# Shaping a minibinder against a chytrid ADF-H domain

A histidine, set in a helix, is the only aromatic residue in this binding site. Around it lie leucines, small polar side chains, a lysine and neighboring strands. The target is an ADF-H domain-containing protein from Chytridiomycetes, and the binder is a helical minibinder of 70 residues.

Target sequence: MIYMLKHSRKAKSNAALILKIDIQSLTVIKDQFFDDAALADIAEELPDSTPRFLVVSYEMKHRDGRISYPLVGIYYNPTGSSTNNRMLYASTSSHLFQKADITGKVFDVTDPEELTDEWMIQKLEASLTRP

Starting binder: SEQMELLSRMIAKFEELAKSASPKLRPIIERNLAEAYKIRASGSVSAKELAQFLSGLIKVQFEMEEEANQ

This is the structural model for those sequences.
């Protein structure tokens, strides 16, 4: 699953994998996959009261005209989530993003409206100057 | 209770994974099972304990997937 998104970096478009913990199977499973989508479209699919993990290959257009495709992890943790869900997702998030090799670019989101191009670019630029 | 039923399902999942676990992962799985059996015998389990066991299950599954790809 995560290997598929890492390989799709060659697709040169916004791609996103939304993952959830499935209590029935006791595994992390795909909730939804986007092959060319704006962040706003992805945000519309996030549930109001349950966490998700997102792995995003983001098409980043730099001021000098370069285009890159950084792989970004997002831990979506809405304020309506139960304490049990918060604990479960928090304890899982580091292993998941570590296996996706994106430990330096993992950001928290609590409100889907935060997930904008402006926010993403600011976070990615800040990660390059982080102390 | 629902929590004890979930614990039993987690135990069954660890037992399944143990059947194909590498020598590296087998002791990790067996430590989780030993603790889970102890908690099941006590008759109750907390949400914190369930989250820790599920996190352990997910970790082992990721490691087994990675070993299979090597």
């Amino acid at each position: 699953m995560i290997y598929m998104l890492k390989h799709s970096r060659k697709a040169k478009s916004n791609a996103a994998l939304i993952l959830k913990i499935d209590i029935q199977s006791l595994t992390v499973i795909k909730d939804q996959f986007f092959d060319d989508a704006a962040l706003a479209d992805i945000a519309e699919e996030l549930p109001d009261s349950t966490p998700r993990f997102l792995v995003v290959s983001y098409e980043m257009k730099h001021r000098d005209g370069r285009i890159s495709y950084p792989l970004v992890g997002i831990y979506y943790n809405p304020t309506g989530s139960s304490t049990n869900n918060r604990m479960l997702y928090a304890s899982t998030s580091s292993h998941l993003f570590q296996k996706a090799d994106i430990t330096g670019k993992v950001f928290d989101v609590t409100d889907p409206e935060e997930l904008t191009d402006e926010w993403m670019i600011q976070k990615l630029e800040a990660s390059l100057t982080r102390p | 209770s629902e929590q004890m039923e979930l614990l039993s399902r987690m135990i069954a999942k660890f037992e399944e994974l143990a059947k194909s676990a590498s020598p590296k992962l087998r002791p990790i799985i067996e430590r989780n099972l030993a603790e889970a059996y102890k908690i099941r015998a006590s008759g109750s389990v907390s949400a914190k304990e369930l989250a820790q066991f599920l996190s352990g299950l997910i970790k082992v599954q990721f490691e087994m997937e990675e070993e299979a790809n090597q």

The structures and binding effects described here may be plausible, but all were computed and none measured. The binder began with helix 3 lying across the site and helix 1 reaching a loop at its edge. In each trial, a script mutated the parent sequence, meaning the best design so far, and the variant was compared with that parent.

## Trial 1: A51L+L57A

With A51L+L57A in helix 3, predicted binding was greatly reduced. A51 had rested against the target's M87 and L88, and L57 against its L26. The variant could not be placed reliably, so its contacts are unknown. Crowding at 51 or lost hydrophobic cover at 57 might be responsible.

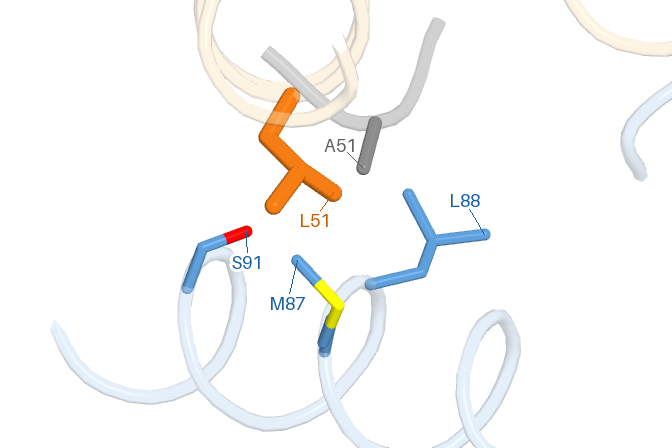
A51L near the target's M87, L88 and S91, with the old side chain gray, the new one orange and target residues blue. Dashes in these pictures mark polar contacts in a single prediction; the text counts only contacts that most of the models share.

## Trial 2: E63Q

E63Q left predicted binding essentially unchanged. Removing this helix 3 charge ended a salt bridge to the target's K99, and the binder's F62 also lost contact with the target's V28. The bridge seemed dispensable, perhaps because the binder's E66 could pair with the same lysine.

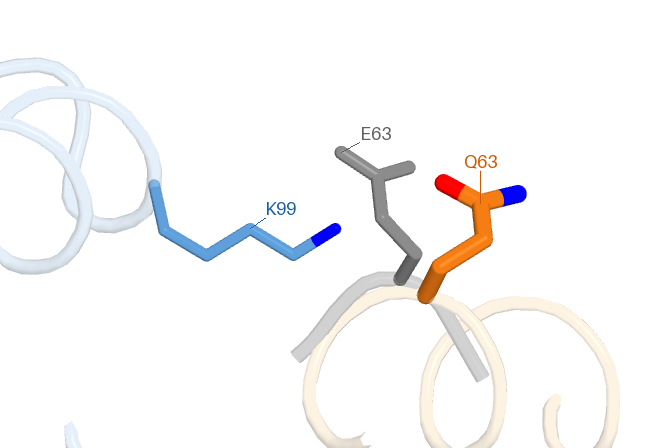
E63Q beside the target's K99.

## Trial 3: Q61L+E66D

The helix 3 pair Q61L+E66D was predicted to weaken binding. Q61 had hydrogen-bonded to the backbone of the target's L26. Leucine, whose side chain cannot do that, leaned on the target's T27 instead, and the binder's R9 let go of the target's Q24. Since D66 kept the salt bridge to K99, the change at 61 was the likelier cause.

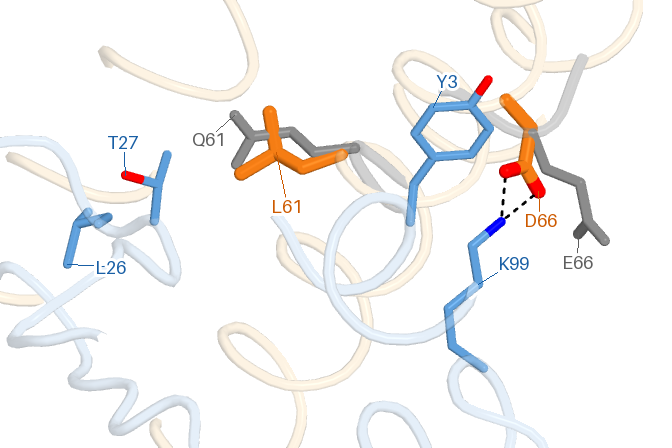
Q61L and E66D with the target's Y3, L26, T27 and K99.

## Trial 4: L54A+F62W

L54A+F62W, both in helix 3, was expected to be a weaker binder. Shortening L54 kept contact with the target's L88 but gave up L26. Tryptophan met the same target residues as F62 had (V28, H95, L96 and K99), while the binder's R9 stopped packing against Q24. The larger ring found no new partners, though neither mutation can be blamed alone.

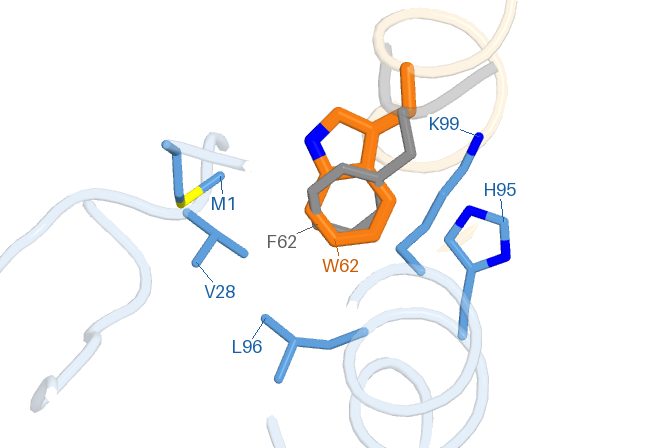
F62W among the target's M1, V28, H95, L96 and K99.

## Trial 5: K13W+A47L

The predicted effect of K13W+A47L was strongly negative. K13, in helix 1, had only brushed the target's S25 and L26, and A47, in helix 3, had grazed its N84. No dependable pose emerged. These edge positions may lack room for bulky hydrophobic groups, but the contacts cannot settle that.

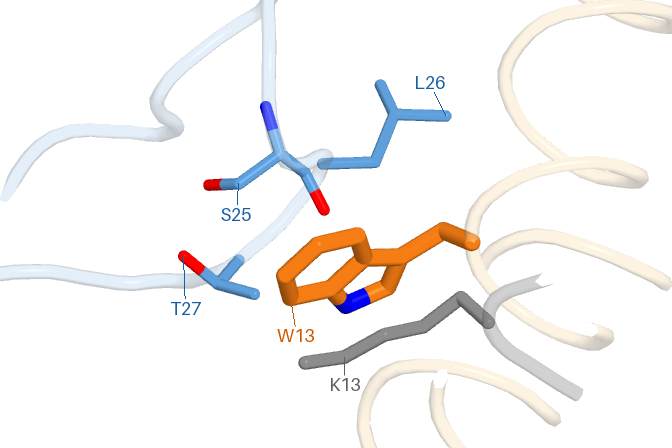
K13W next to the target's S25, L26 and T27.

## Trial 6: L6Y+F62H

Predicted binding was much weaker with L6Y+F62H. L6, in helix 1, had lightly touched the target's I23 and L26, whereas F62 had nestled among V28, H95, L96 and K99. The variant's placement was too uncertain to read. A more polar histidine could suit that largely hydrophobic patch poorly, although the tyrosine may also have interfered.

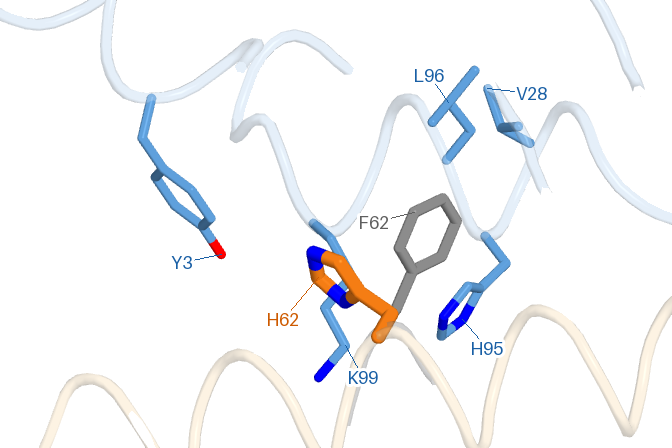
F62H with the target's Y3, V28, H95, L96 and K99.

## Trial 7: I58N+N69W

I58N+N69W reduced predicted binding. In the middle of helix 3, I58 had packed against the target's I21, V28 and T92. Asparagine kept only T92, adding a hydrogen bond to it. Near the helix's end, W69 turned a faint contact with the target's Y3 into packing, but the binder's R9 lost its hold on I23 and Q24. The new contacts probably failed to repay the lost hydrophobic burial.

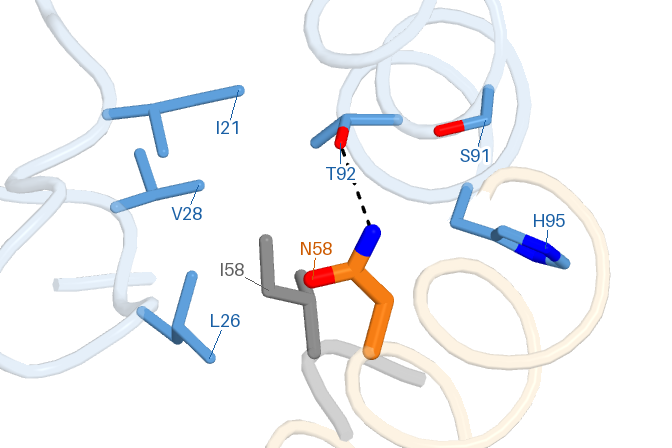
I58N amid the target's I21, L26, V28, S91, T92 and H95.

## Trial 8: E66D

On its own, E66D made no real difference to predicted binding. The shorter acid still formed a salt bridge with the target's K99. This strengthens the inference that Q61L caused the setback in trial 3.

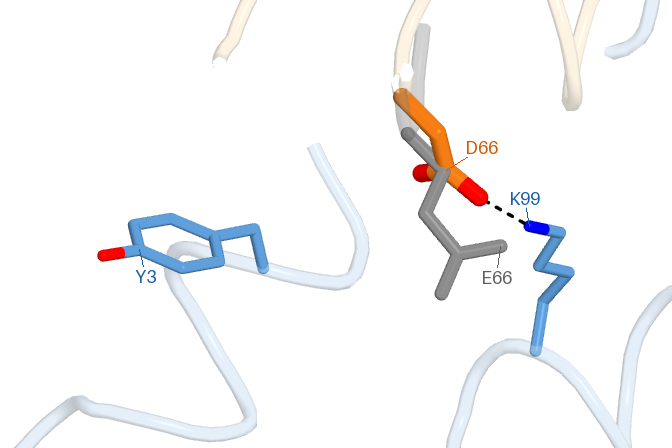
E66D near the target's Y3 and K99.

## Trial 9: R9S

Predicted binding held steady with R9S. From helix 1, arginine had hydrogen-bonded to the target's backbone at I23 and Q24 and packed against Q24. Serine merely skimmed L26. Those loop bonds apparently added little, perhaps because water could replace them.

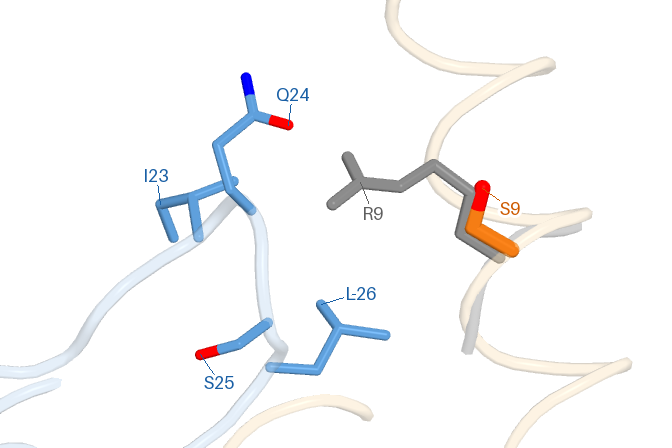
R9S facing the target's I23, Q24, S25 and L26.

## Trial 10: K59D

K59D was predicted to weaken binding. This helix 3 lysine had lain against the target's H95. Aspartate kept that contact and added a hydrogen bond, but the binder's F62 lost its packing on H95, as did R9 on Q24. The short, charged group may have disturbed the fit around the histidine.

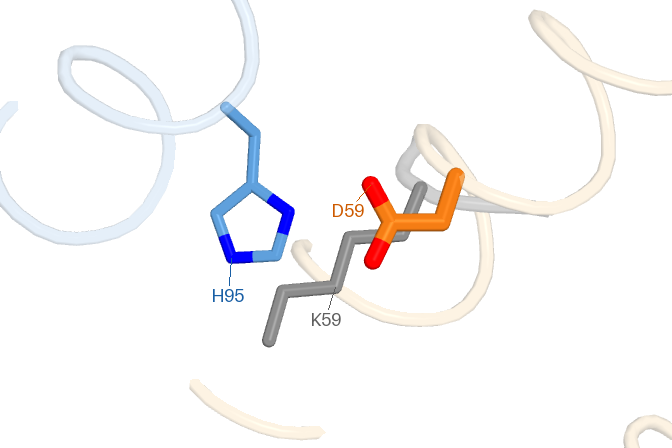
K59D against the target's H95.

## Trial 11: A51Y

A51Y was expected to be a much stronger binder. Where alanine had touched the target's M87 and L88, tyrosine spread over N84, N85 and L88. The binder's S55 traded its packing and backbone bond at the target's S91 for a bond to that serine's side chain, and I58 lost V28. A broad ring with a polar tip plausibly suited this mixed surface, so size alone is unlikely to explain trial 1. The variant became the parent sequence.

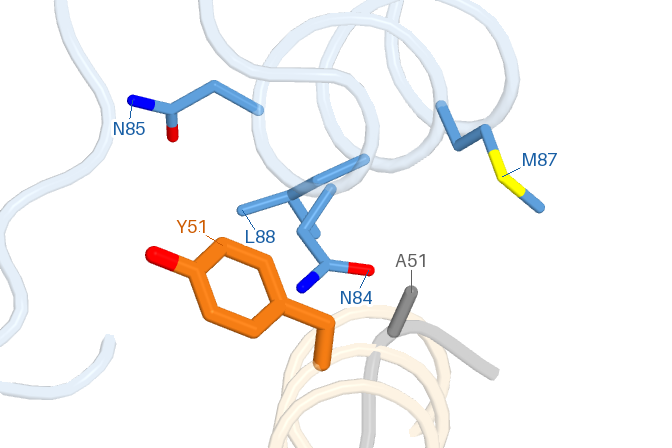
A51Y with the target's N84, N85, M87 and L88.

## Trial 12: L54N+I58F

Adding L54N+I58F improved predicted binding. L54 had packed against the target's I21, L26 and L88. Asparagine stayed against L88 and hydrogen-bonded to its backbone and to S91 and T92. Position 58 went from touching I21 to covering L26, T27, V28 and T92.

The binder also shifted. Its L6 moved from the target's I23 to N84, K13 bonded to the backbone of S25, L50 met M87, and R9 lost its loop bonds. Polar pairing at 54 and wider packing at 58 may have worked together, but neither was tested alone. Both joined Y51 in the new parent sequence.

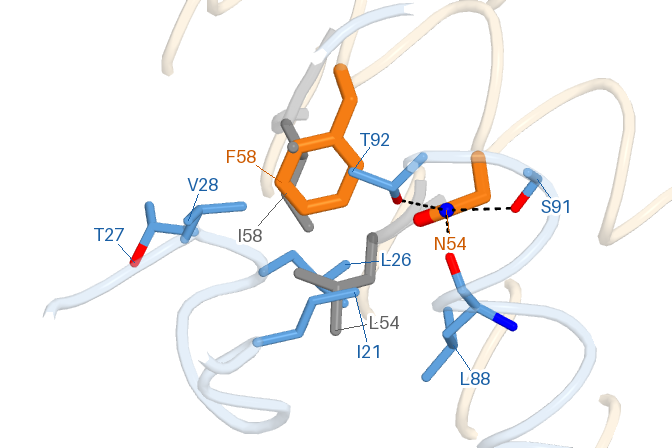
L54N and I58F among the target's I21, L26, T27, V28, L88, S91 and T92.

## Trial 13: R9E+E66A

R9E+E66A had a neutral predicted effect. By now R9 only grazed the target's I23, Q24 and L26, and E66 its K99. Glutamate still brushed L26, and alanine K99. Neither original charge seemed important in this pose.

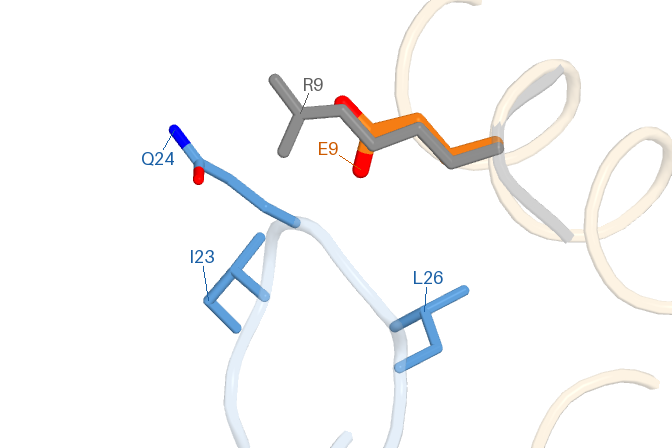
R9E beside the target's I23, Q24 and L26.

## Trial 14: L50I+E65F

Predicted binding was weaker for L50I+E65F, both in helix 3. Isoleucine largely withdrew from the target's M87, and F65 had no lasting partner where glutamate had skimmed K99. The binder's E2, A47 and F58 gained contacts with N84, M87 and H95, respectively, but K13 stopped packing on L26, and S55 loosened from S91 and H95. A poorer fit at 50 or an exposed ring at 65 could explain the loss.

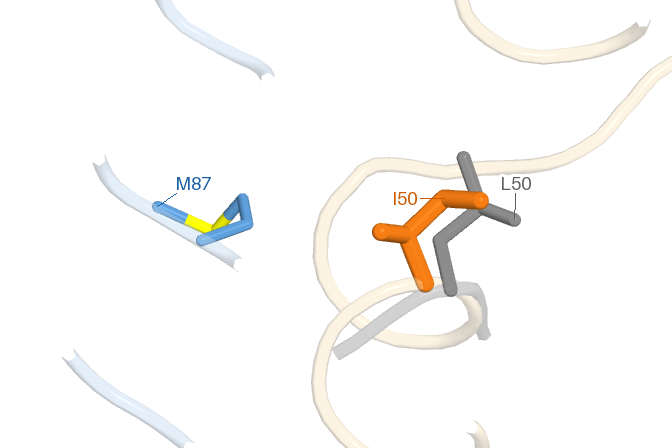
L50I next to the target's M87.

## Trial 15: R9K

With R9K, predicted binding was about the same. Lysine retained the positive charge and the same glancing contacts with the target's I23, Q24 and L26.

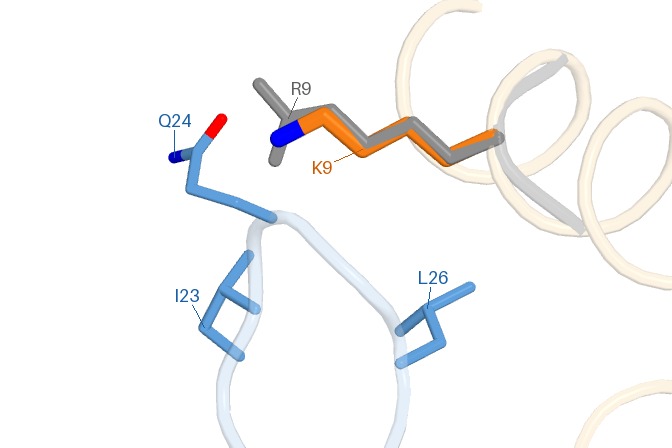
R9K near the target's I23, Q24 and L26.

## Trial 16: E2D

E2D did not appreciably alter predicted binding. At the start of helix 1, either acid only just reached the target's N84, so its length probably mattered little.

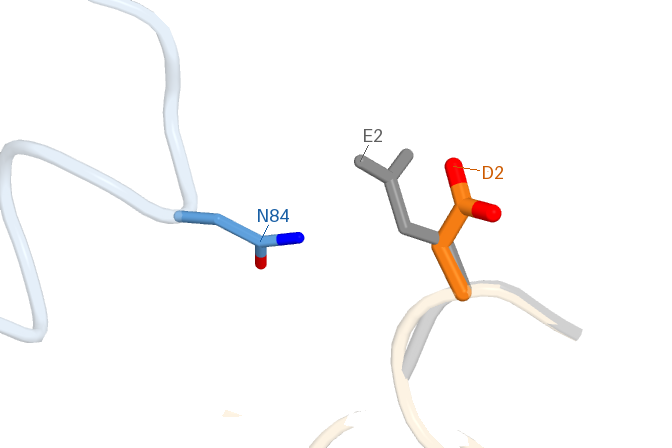
E2D by the target's N84.

## Trial 17: F58Y

The predicted effect of F58Y was negative. Tyrosine kept phenylalanine's packing on the target's L26, T27, V28 and T92 and added hydrogen bonds to the L26 and T27 backbone. The binder's E2 bonded to N84, while S55 stopped packing on S91. Burying a hydroxyl may have cost more than the new bonds returned.

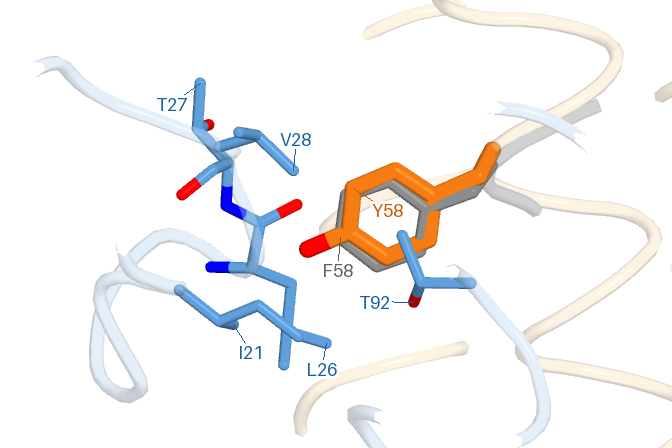
F58Y with the target's I21, L26, T27, V28 and T92.

## Trial 18: R9M

R9M left predicted binding at the parent's level. Methionine packed against the target's I23, which arginine had barely reached, but the binder's M10 lost L26. One hydrophobic contact may simply have replaced another.

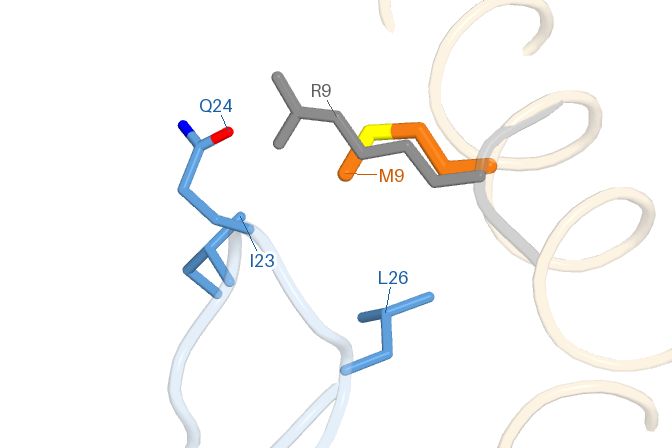
R9M facing the target's I23, Q24 and L26.

## Trial 19: R9Q

Predicted binding was effectively unchanged by R9Q. Glutamine turned a glancing contact into a hydrogen bond with the target's I23 backbone. The binder's E65 bonded to and packed against the target's I2, while M10 again lost L26. Once more, position 9 appeared tolerant.

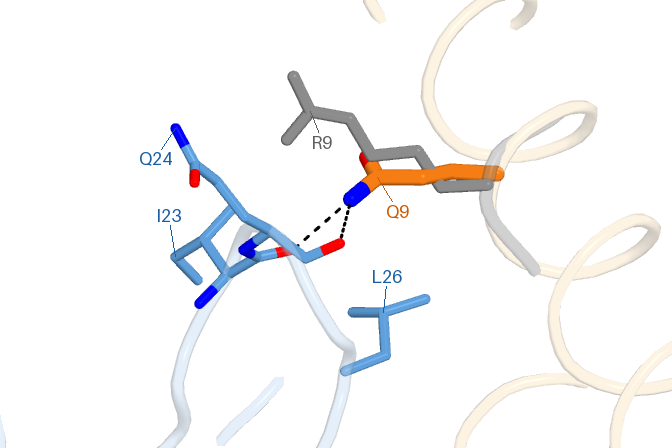
R9Q alongside the target's I23, Q24 and L26.

## What the target wants from a binder

The best design came from trial 12 and carried A51Y+L54N+I58F. Its interface was modelled with confidence, and its predicted binding was far stronger than the starting design's.

Final binder: SEQMELLSRMIAKFEELAKSASPKLRPIIERNLAEAYKIRASGSVSAKELYQFNSGLFKVQFEMEEEANQ

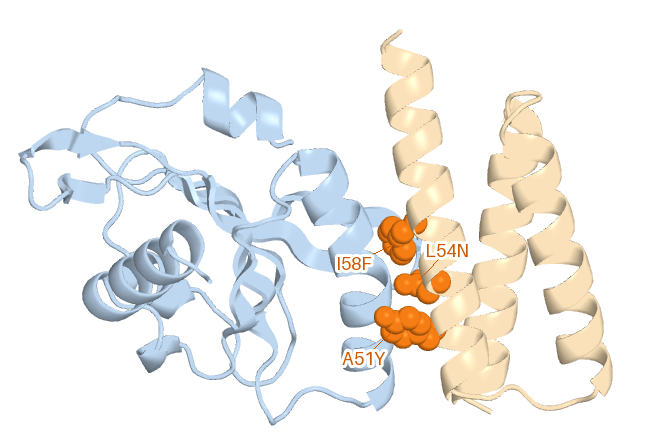
The final complex, with the target pale blue, the binder pale orange and side chains that differ from the start as orange spheres.

The predictions favor an interface carried by helix 3. Tyrosine at 51 gave the clearest gain and finally rested on the target's M87, A90 and S91. Asparagine at 54, bonding to L88, S91 and T92, was favored together with phenylalanine at 58, covering L26 to V28 and T92.

Around that core, the predictions favor keeping lysine at 59 against the target's H95 and glutamine at 61 for the L26 backbone. Evidence for leucine at 50 and 57 and phenylalanine at 62 comes only from paired mutations. In the model, the binder's S55 also bonded to H95, while L6, M10 and K13 supported the interface from helix 1. Positions 2, 9, 63 and 66 tolerated the substitutions tried.

The predictions argue against polar groups at 58, aspartate at 59 and, less certainly, added bulk at 6, 13 and 47. Extra hydrogen bonds were no guarantee of stronger predicted binding, since several came with poorer packing nearby.